Nanobody design against a RelE/ParE family toxin

The target is a type II toxin-antitoxin system RelE/ParE family toxin from Capnocytophaga.

Target sequence: MWDVRWSFEAESQYIDILSFWIEHNFSNTYSQKIMKAVEEAEETLSQNPYIAEEKEDCKNGIYFKYRKIVILRNFSLIYIVREAVEIVAFWDNRQDPQKLEI

Starting nanobody, numbered sequentially along its chain: QVQLQESGGGLVQAGGSLRLSCAASGSISGFFFATWYRQAPGKQREWVATMFRGGRVTYASSVEGRFTLSRDNAKNTVYLQMNSLKPEDTAVYYCNLWLNSEDYWGQGTQVTVSS

Predicted complex (target, then binder):
Amino acid sequence: MWDVRWSFEAESQYIDILSFWIEHNFSNTYSQKIMKAVEEAEETLSQNPYIAEEKEDCKNGIYFKYRKIVILRNFSLIYIVREAVEIVAFWDNRQDPQKLEI
Amino acid sequence: QVQLQESGGGLVQAGGSLRLSCAASGSISGFFFATWYRQAPGKQREWVATMFRGGRVTYASSVEGRFTLSRDNAKNTVYLQMNSLKPEDTAVYYCNLWLNSEDYWGQGTQVTVSS
Repeated sequence: MWDVRWSFEAESQYIDILSFWIEHNFSNTYSQKIMKAVEEAEETLSQNPYIAEEKEDCKNGIYFKYRKIVILRNFSLIYIVREAVEIVAFWDNRQDPQKLEI
Repeated sequence: QVQLQESGGGLVQAGGSLRLSCAASGSISGFFFATWYRQAPGKQREWVATMFRGGRVTYASSVEGRFTLSRDNAKNTVYLQMNSLKPEDTAVYYCNLWLNSEDYWGQGTQVTVSS
């Protein structure tokens, strides 16, 4: 099984999204639903991180390769495979893609 | 199964301070977030503050600057330090933990702030 790790930036993005929905809803119920779906994705990646196809993109003139899983239709979990599965971003698909940090 | 018990509530004059405790019957080292909610009679439950693993804390705007959320893993306890208390802070305060992929709630502690 693969270790699954979150970068500092990805964990910050994840916590920001969970915080937003707690504040927006005055409840942690939807954030718990997000967390359960992310936990299921983490388990899937620990068993087979190659289930999503590799993609290439360019940000600030730098090309990089990544893989993506969609969570609850609304969130993207961005990762790369090295010695571990490294989650490098987590963002709401309704956010401006130009703000994504990898 | 983990059980949560809030304590530290009571009657206090406006401008005073209280520290609420949320003691768990087992280890809290596996928590993802700890949340305090409050509910005044006849009102909807209101989110107060959340601490995430790694130590990040976010507060409702009504309490930011006055309340501080902290934890002591050795005592399996989460704390809510409440300063500069106002009558509108009067409520039953509930502790919630997301711990080991499970949702746990305490039974609440009453805080009453007199003017």

All structures here are computed, so every effect on binding is a prediction rather than a measurement.

Step 1. The binder takes F33Y in CDR1 and T58I in CDR2. F33 lies against target N28, Q32 and M35, and T58 hydrogen-bonds to target E23. Against the starting design, predicted binding is judged far better. Y33 adds hydrogen bonds to target N28 and Q32, and I58 covers target S19, I22 and E23, though binder N96 loses its bond to N28. The hydroxyl, the added nonpolar surface or both may be responsible. This variant becomes the running best.

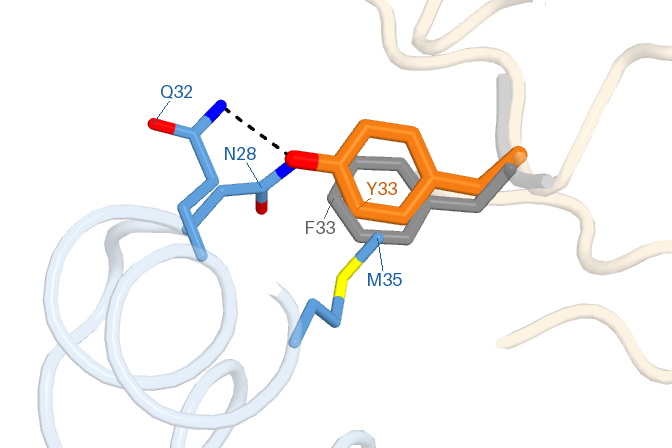
F33Y beside target N28, Q32 and M35, with the old side chain gray, the new one orange and target residues blue. In every panel, a dashed line is a polar contact in that particular model; a bond that most other predictions lack is treated as absent in the text.

Step 2. R56K in CDR2 comes with D103E in CDR3. R56 touches target I15 and forms a salt bridge with D16, while D103 only grazes target Q32. For this variant, the modeled interface binds better. K56 keeps both contacts, and E103 hydrogen-bonds to target Q32, plausibly through its longer reach. Their contributions cannot be separated, and both replacements carry forward.

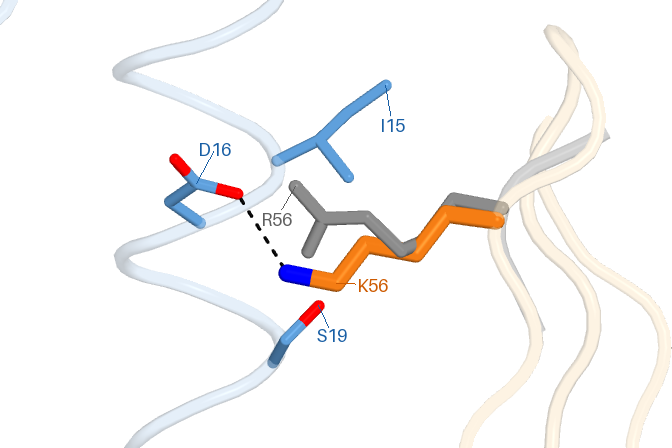
R56K beside target I15, D16 and S19.

Step 3. Y33K and K56R replace the tyrosine bonded to target N28 and Q32 and the lysine paired with target D16. The pair would seem to leave predicted affinity about where it was. The binder sits differently, however: K33 brushes target E42, and R56 meets target S19, I22 and E23. The tie therefore says little about either replacement in the earlier pose, and neither is kept.

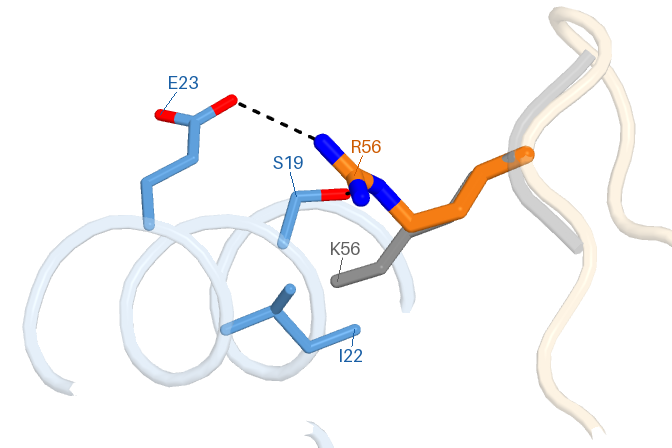
K56R near target S19, I22 and E23, with the old binder laid onto the new pose.

Step 4. Y33H is paired with T50Q in CDR2. Y33 contacts target N28, Q32 and M35, while T50 scarcely reaches target I22 and N28. As modeled, the pair appears to impair binding severely. H33 retains only target M35, Q50 rests on target I22, and binder F32 leaves target Y14, I15 and L18. New contacts from binder R53 and K56 apparently cannot offset these losses.

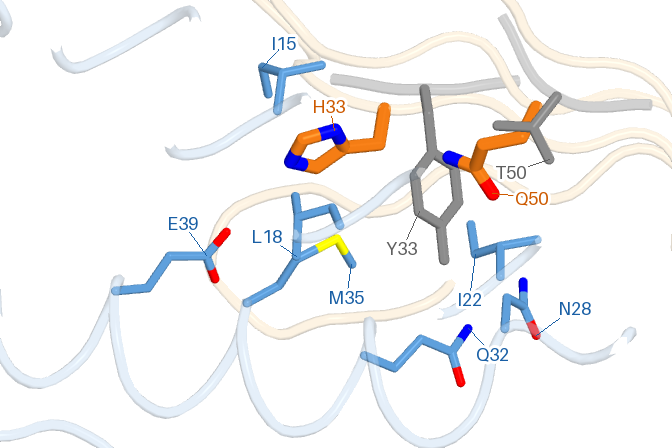
Y33H and T50Q among target L18, I22, N28, Q32 and M35.

Step 5. T35R in CDR1 and F52R in CDR2 replace a threonine bonded to target N28 and a ring covering target I15, L18, S19 and I22. The computed verdict is greatly reduced binding. No reliable pose emerges, so the new contacts are unknown. Burying two long, charged side chains at a largely nonpolar site is probably costly.

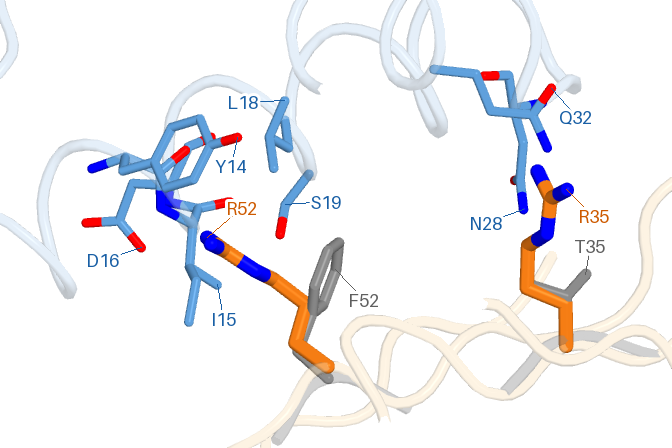
F52R and T35R laid onto the earlier pose, near target I15, L18, S19 and N28.

Step 6. Y33F removes the hydroxyl bonded to target N28 and Q32, and I58A trims the side chain lying on target S19, I22 and E23. Compared with the running best, predicted binding is far worse. F33 still packs but makes no hydrogen bonds, and A58 hardly reaches the target. This mirrors step 1, again without separating the two positions.

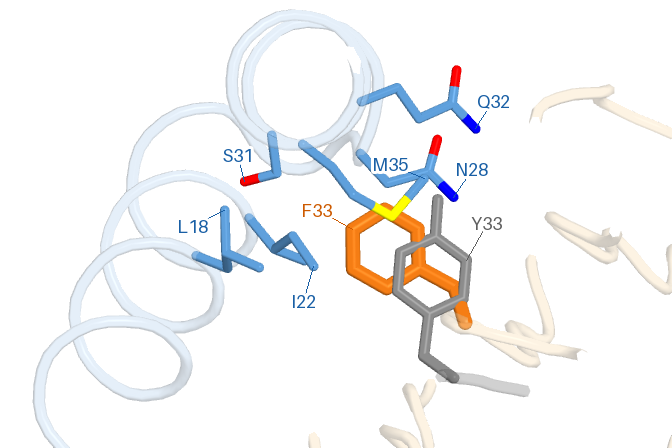
Y33F beside target I22, N28, Q32 and M35.

Step 7. W98D and S101N both alter CDR3. W98 lies across target Q32, M35 and K36, and both old residues hydrogen-bond to target E39. The resulting interface is predicted to bind far worse. Both new residues make only glancing contact, and binder Y33 loses its bond to target N28. Lost packing and lost bonds are likely causes, perhaps compounded by an acid near target E39.

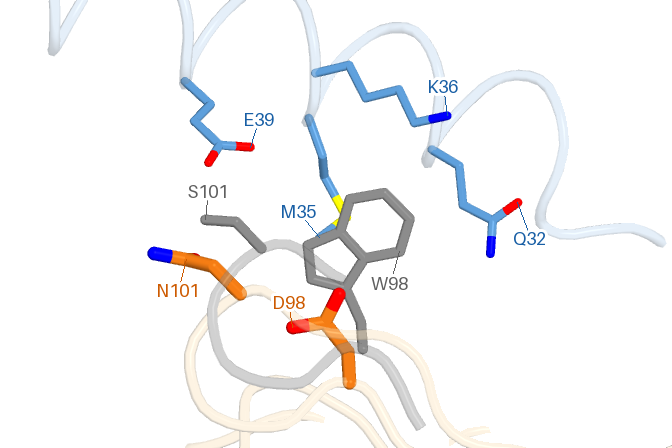
W98D and S101N beside target Q32, M35, K36 and E39.

Step 8. F32N in CDR1 accompanies K56R. F32 nestles among target Y14, I15, L18 and M35, and K56 contacts target I15 and D16. It would seem that these replacements leave predicted affinity much lower. The binder cannot be placed with confidence. Since arginine at binder position 56 docks well in step 1, suspicion falls mainly on the polar asparagine facing a hydrophobic patch.

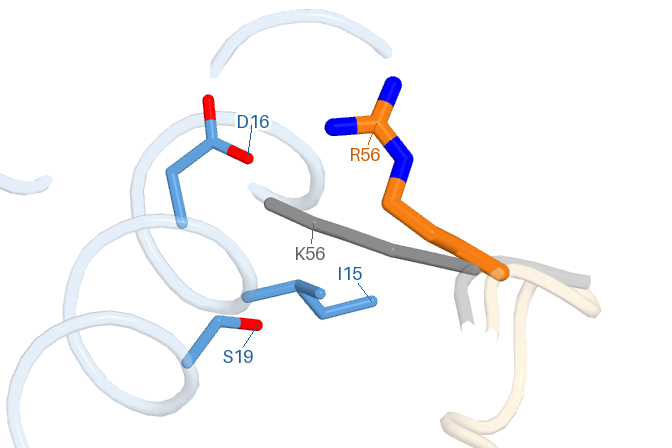
K56R laid onto the earlier pose, near target I15, D16 and S19.

Step 9. F32L and Y33L replace neighboring rings that share target M35, the first also reaching target Y14, I15 and L18, the second N28 and Q32. In the model, they appear to leave binding essentially unaffected. L32 keeps target Y14 and M35, and L33 keeps only M35. New contacts from binder K56 and W98 may compensate, and neither ring seems indispensable. The running best stands.

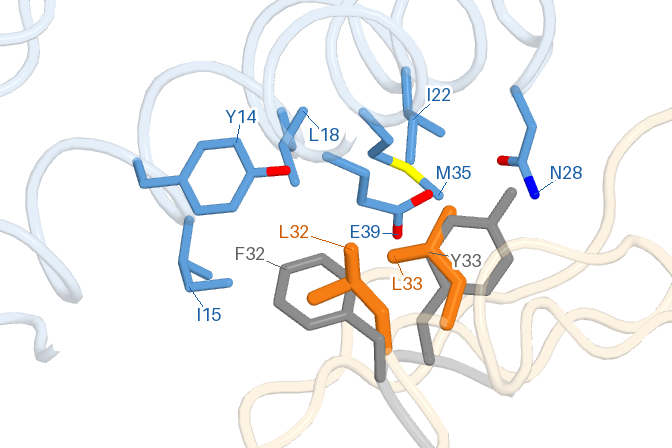
F32L and Y33L among target Y14, I15, L18, N28 and M35.

Step 10. K56N alone replaces the lysine that lies on target I15 and pairs with D16. The verdict is reduced predicted binding. N56 only skims target I15 and S19, the salt bridge is gone, and binder F32 also loses I15. Asparagine is probably too short to fill this position, and the lost charge may contribute.

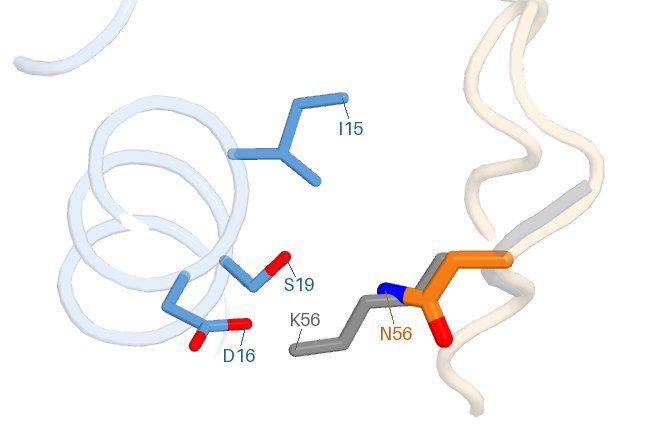
K56N beside target I15, D16 and S19.

Step 11. Y33A removes the ring that contacts target N28, Q32 and M35. Set against the running best, its computed binding is judged far worse. A33 makes no lasting contact with the target. This single replacement suggests that position 33 needs enough side chain to reach across the interface.

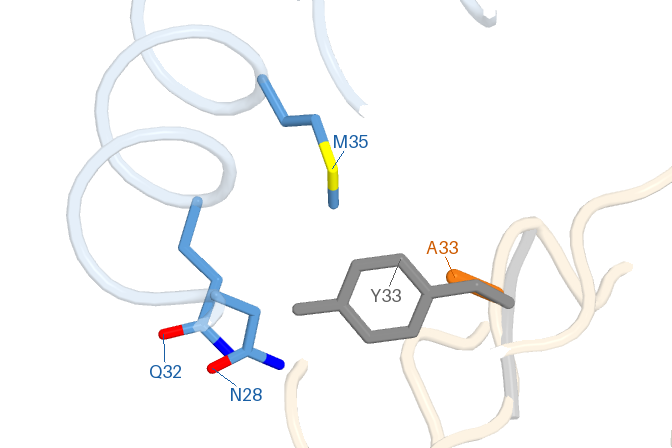
Y33A beside target N28, Q32 and M35.

Step 12. F52M and E103Y replace the ring on target I15, L18, S19 and I22 and the glutamate bonded to target Q32. For this variant, the interface is expected to bind far worse. M52 reaches only target I15 and L18. Y103 leans on target Q32 without a hydrogen bond, and binder W98 loses its hold on that residue. Either change could explain the drop.

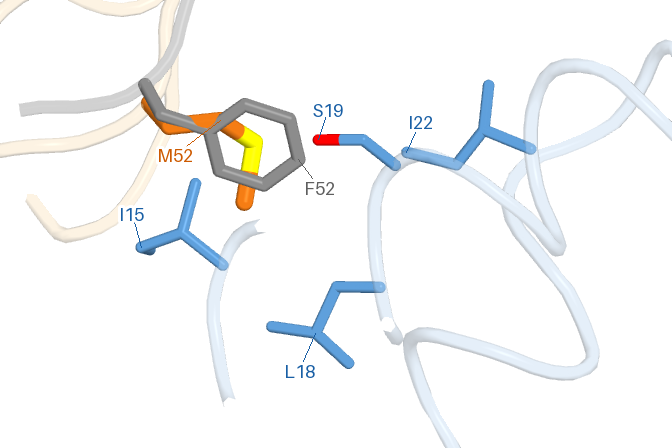
F52M beside target I15, L18, S19 and I22.

Step 13. F32T comes with N96F in CDR3. F32 covers target Y14, I15, L18 and M35, while N96 lightly touches target N28 and Q32. Together they would seem to leave modeled affinity far lower. With no dependable pose, the cause is conjecture: threonine may underfill the hydrophobic patch, and the new ring may crowd the polar one.

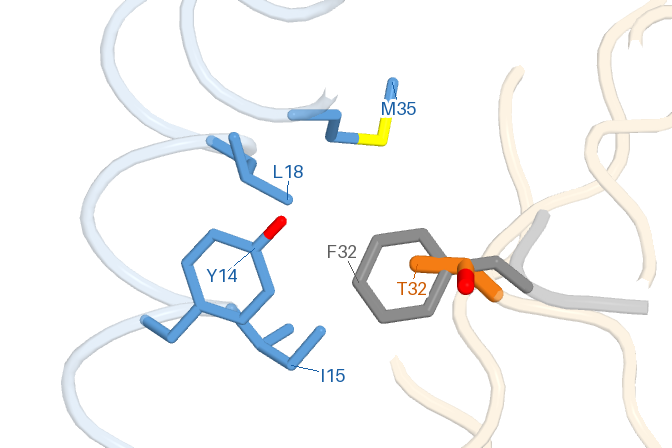
F32T beside target Y14, I15, L18 and M35.

Step 14. F32I alone replaces the same ring on target Y14, I15, L18 and M35. Once modeled, it appears to impair binding greatly. I32 holds only target M35. Leucine keeps target Y14 as well in step 9, albeit with a second replacement, so shape seems to matter beyond hydrophobicity. Branching next to the backbone may suit this position poorly.

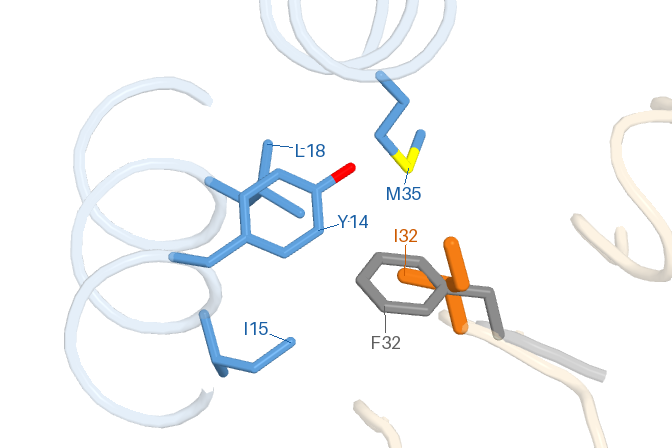
F32I beside target Y14, I15, L18 and M35.

Step 15. T50M enlarges a residue in faint contact with target I22 and N28. The predicted verdict is sharply reduced binding. M50 settles on target I22, but target N28 loses packing from binder Y33, a hydrogen bond from binder T35 and its backbone bond to framework Y37. The added bulk probably disturbs this network.

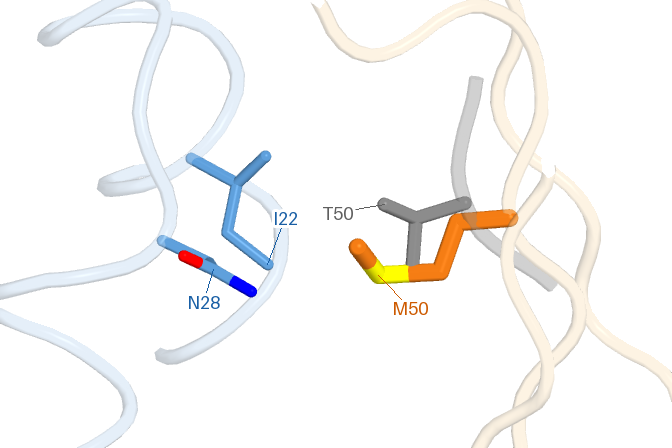
T50M beside target I22 and N28.

Step 16. R53K and I58R both lie in CDR2. R53 pairs with target E11, and I58 rests on target S19, I22 and E23. Weighed against the running best, predicted binding is far worse. K53 keeps its salt bridge, and R58 gains one with target E23 but leaves I22. Binder Y33 also loses its bond to target Q32. The extra charge pair seems a poor trade for nonpolar packing, though R53K may share the blame.

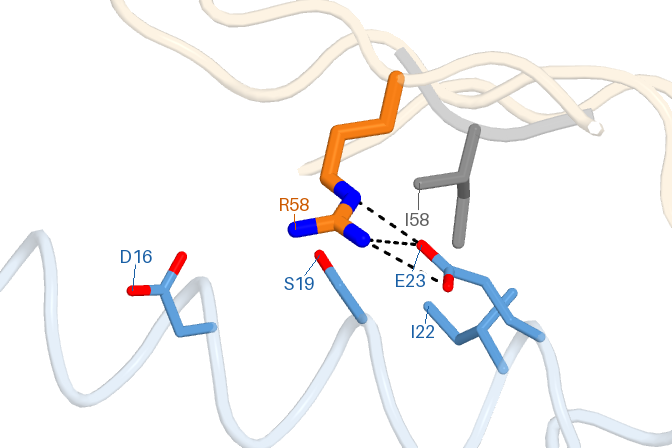
I58R beside target D16, S19, I22 and E23.

Step 17. F32S and F52Y alter the two phenylalanines that share target I15 and L18. The computed interface binds far worse. No trustworthy pose is available to explain this. Serine presumably leaves the hydrophobic patch uncovered, while the effect of the tyrosine hydroxyl cannot be isolated.

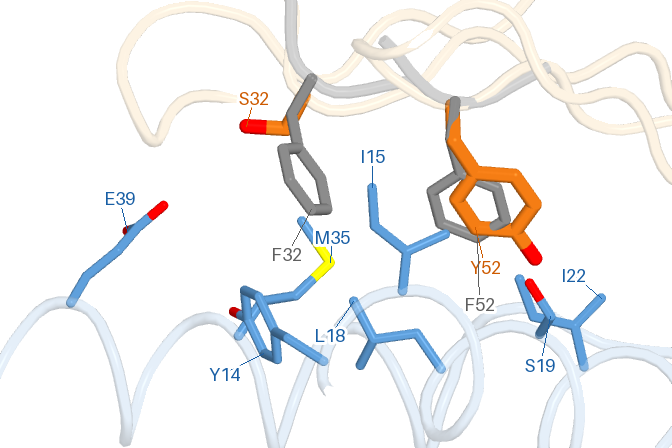
F52Y and F32S laid onto the earlier pose, near target Y14, I15, L18, I22 and M35.

Step 18. Y33M replaces the tyrosine that bonds to target N28 and Q32 and lies against N28 and M35. It would seem that Y33M leaves predicted affinity higher. M33 keeps the packing without the hydrogen bonds. Binder E103 gains packing on target Q32, while binder W98 loses target K36. A flexible nonpolar chain may fit well enough to outweigh the lost bonds. Y33M joins the running best.

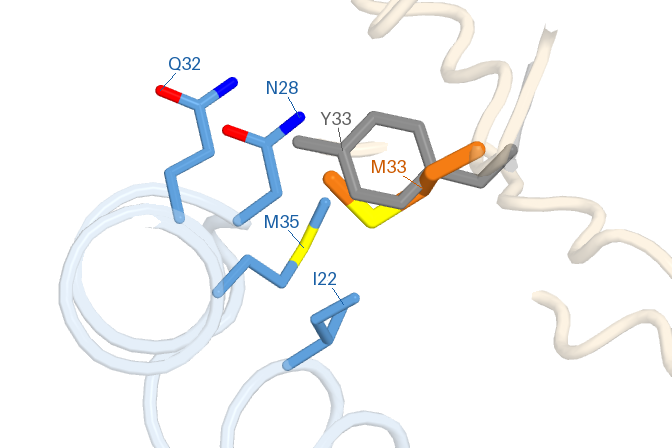
Y33M beside target I22, N28, Q32 and M35.

Step 19. K56Q and W98M replace the lysine on target I15 and D16 and the tryptophan on target Q32, M35 and E39. Modeled together, they appear to leave binding about the same. Q56 keeps target I15, and M98 keeps target Q32 and M35, but the salt bridge and the hydrogen bond to E39 disappear. Packing may thus be the main job at both positions. Neither replacement is kept.

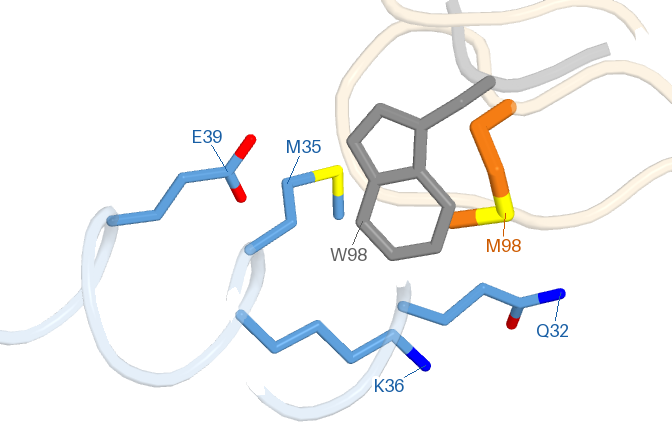
W98M beside target Q32, M35, K36 and E39.

The overall best is the design from step 18, which carries F33M, R56K, T58I and D103E relative to the start. It is predicted to bind far better than the starting design, and its interface is modeled with confidence.

Final sequence: QVQLQESGGGLVQAGGSLRLSCAASGSISGFFMATWYRQAPGKQREWVATMFRGGKVIYASSVEGRFTLSRDNAKNTVYLQMNSLKPEDTAVYYCNLWLNSEEYWGQGTQVTVSS

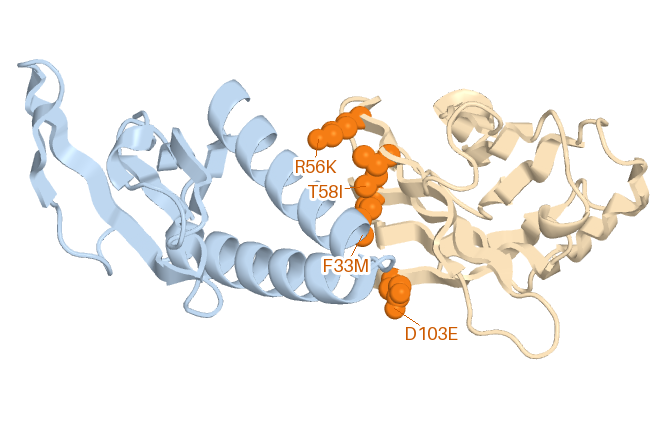
The final complex, with the target pale blue, the binder pale orange and the side chains that differ from the start as orange spheres.

The predictions favor nonpolar cover over the helical surface formed by target Y14, I15, L18, I22 and M35. Binder F32 and F52 supply much of it, with I58 and framework W47 extending it around target I22. Leucine is tolerated at binder position 32, at least alongside L33. Position 33 does best with methionine, which reaches target N28 and M35. Positions 56 and 98 seem to need side chains long enough to pack: lysine and tryptophan serve, and glutamine and methionine together do about as well.

Around this core, the favored design hydrogen-bonds to target N28 through binder T35, Y37 and N96, to target Q32 through E103, and to target E39 through W98 and S101. Binder R53 and K56 pair with target E11 and D16, though most of these polar contacts are not tested individually.

Single replacements in the binder argue against isoleucine at 32, alanine at 33, asparagine at 56 and the bulk of methionine at 50. Paired replacements warn, less directly, against small polar residues at 32, replacing F52, alanine or arginine at 58, aspartate at 98, and large side chains at 35 or 96, beside target N28.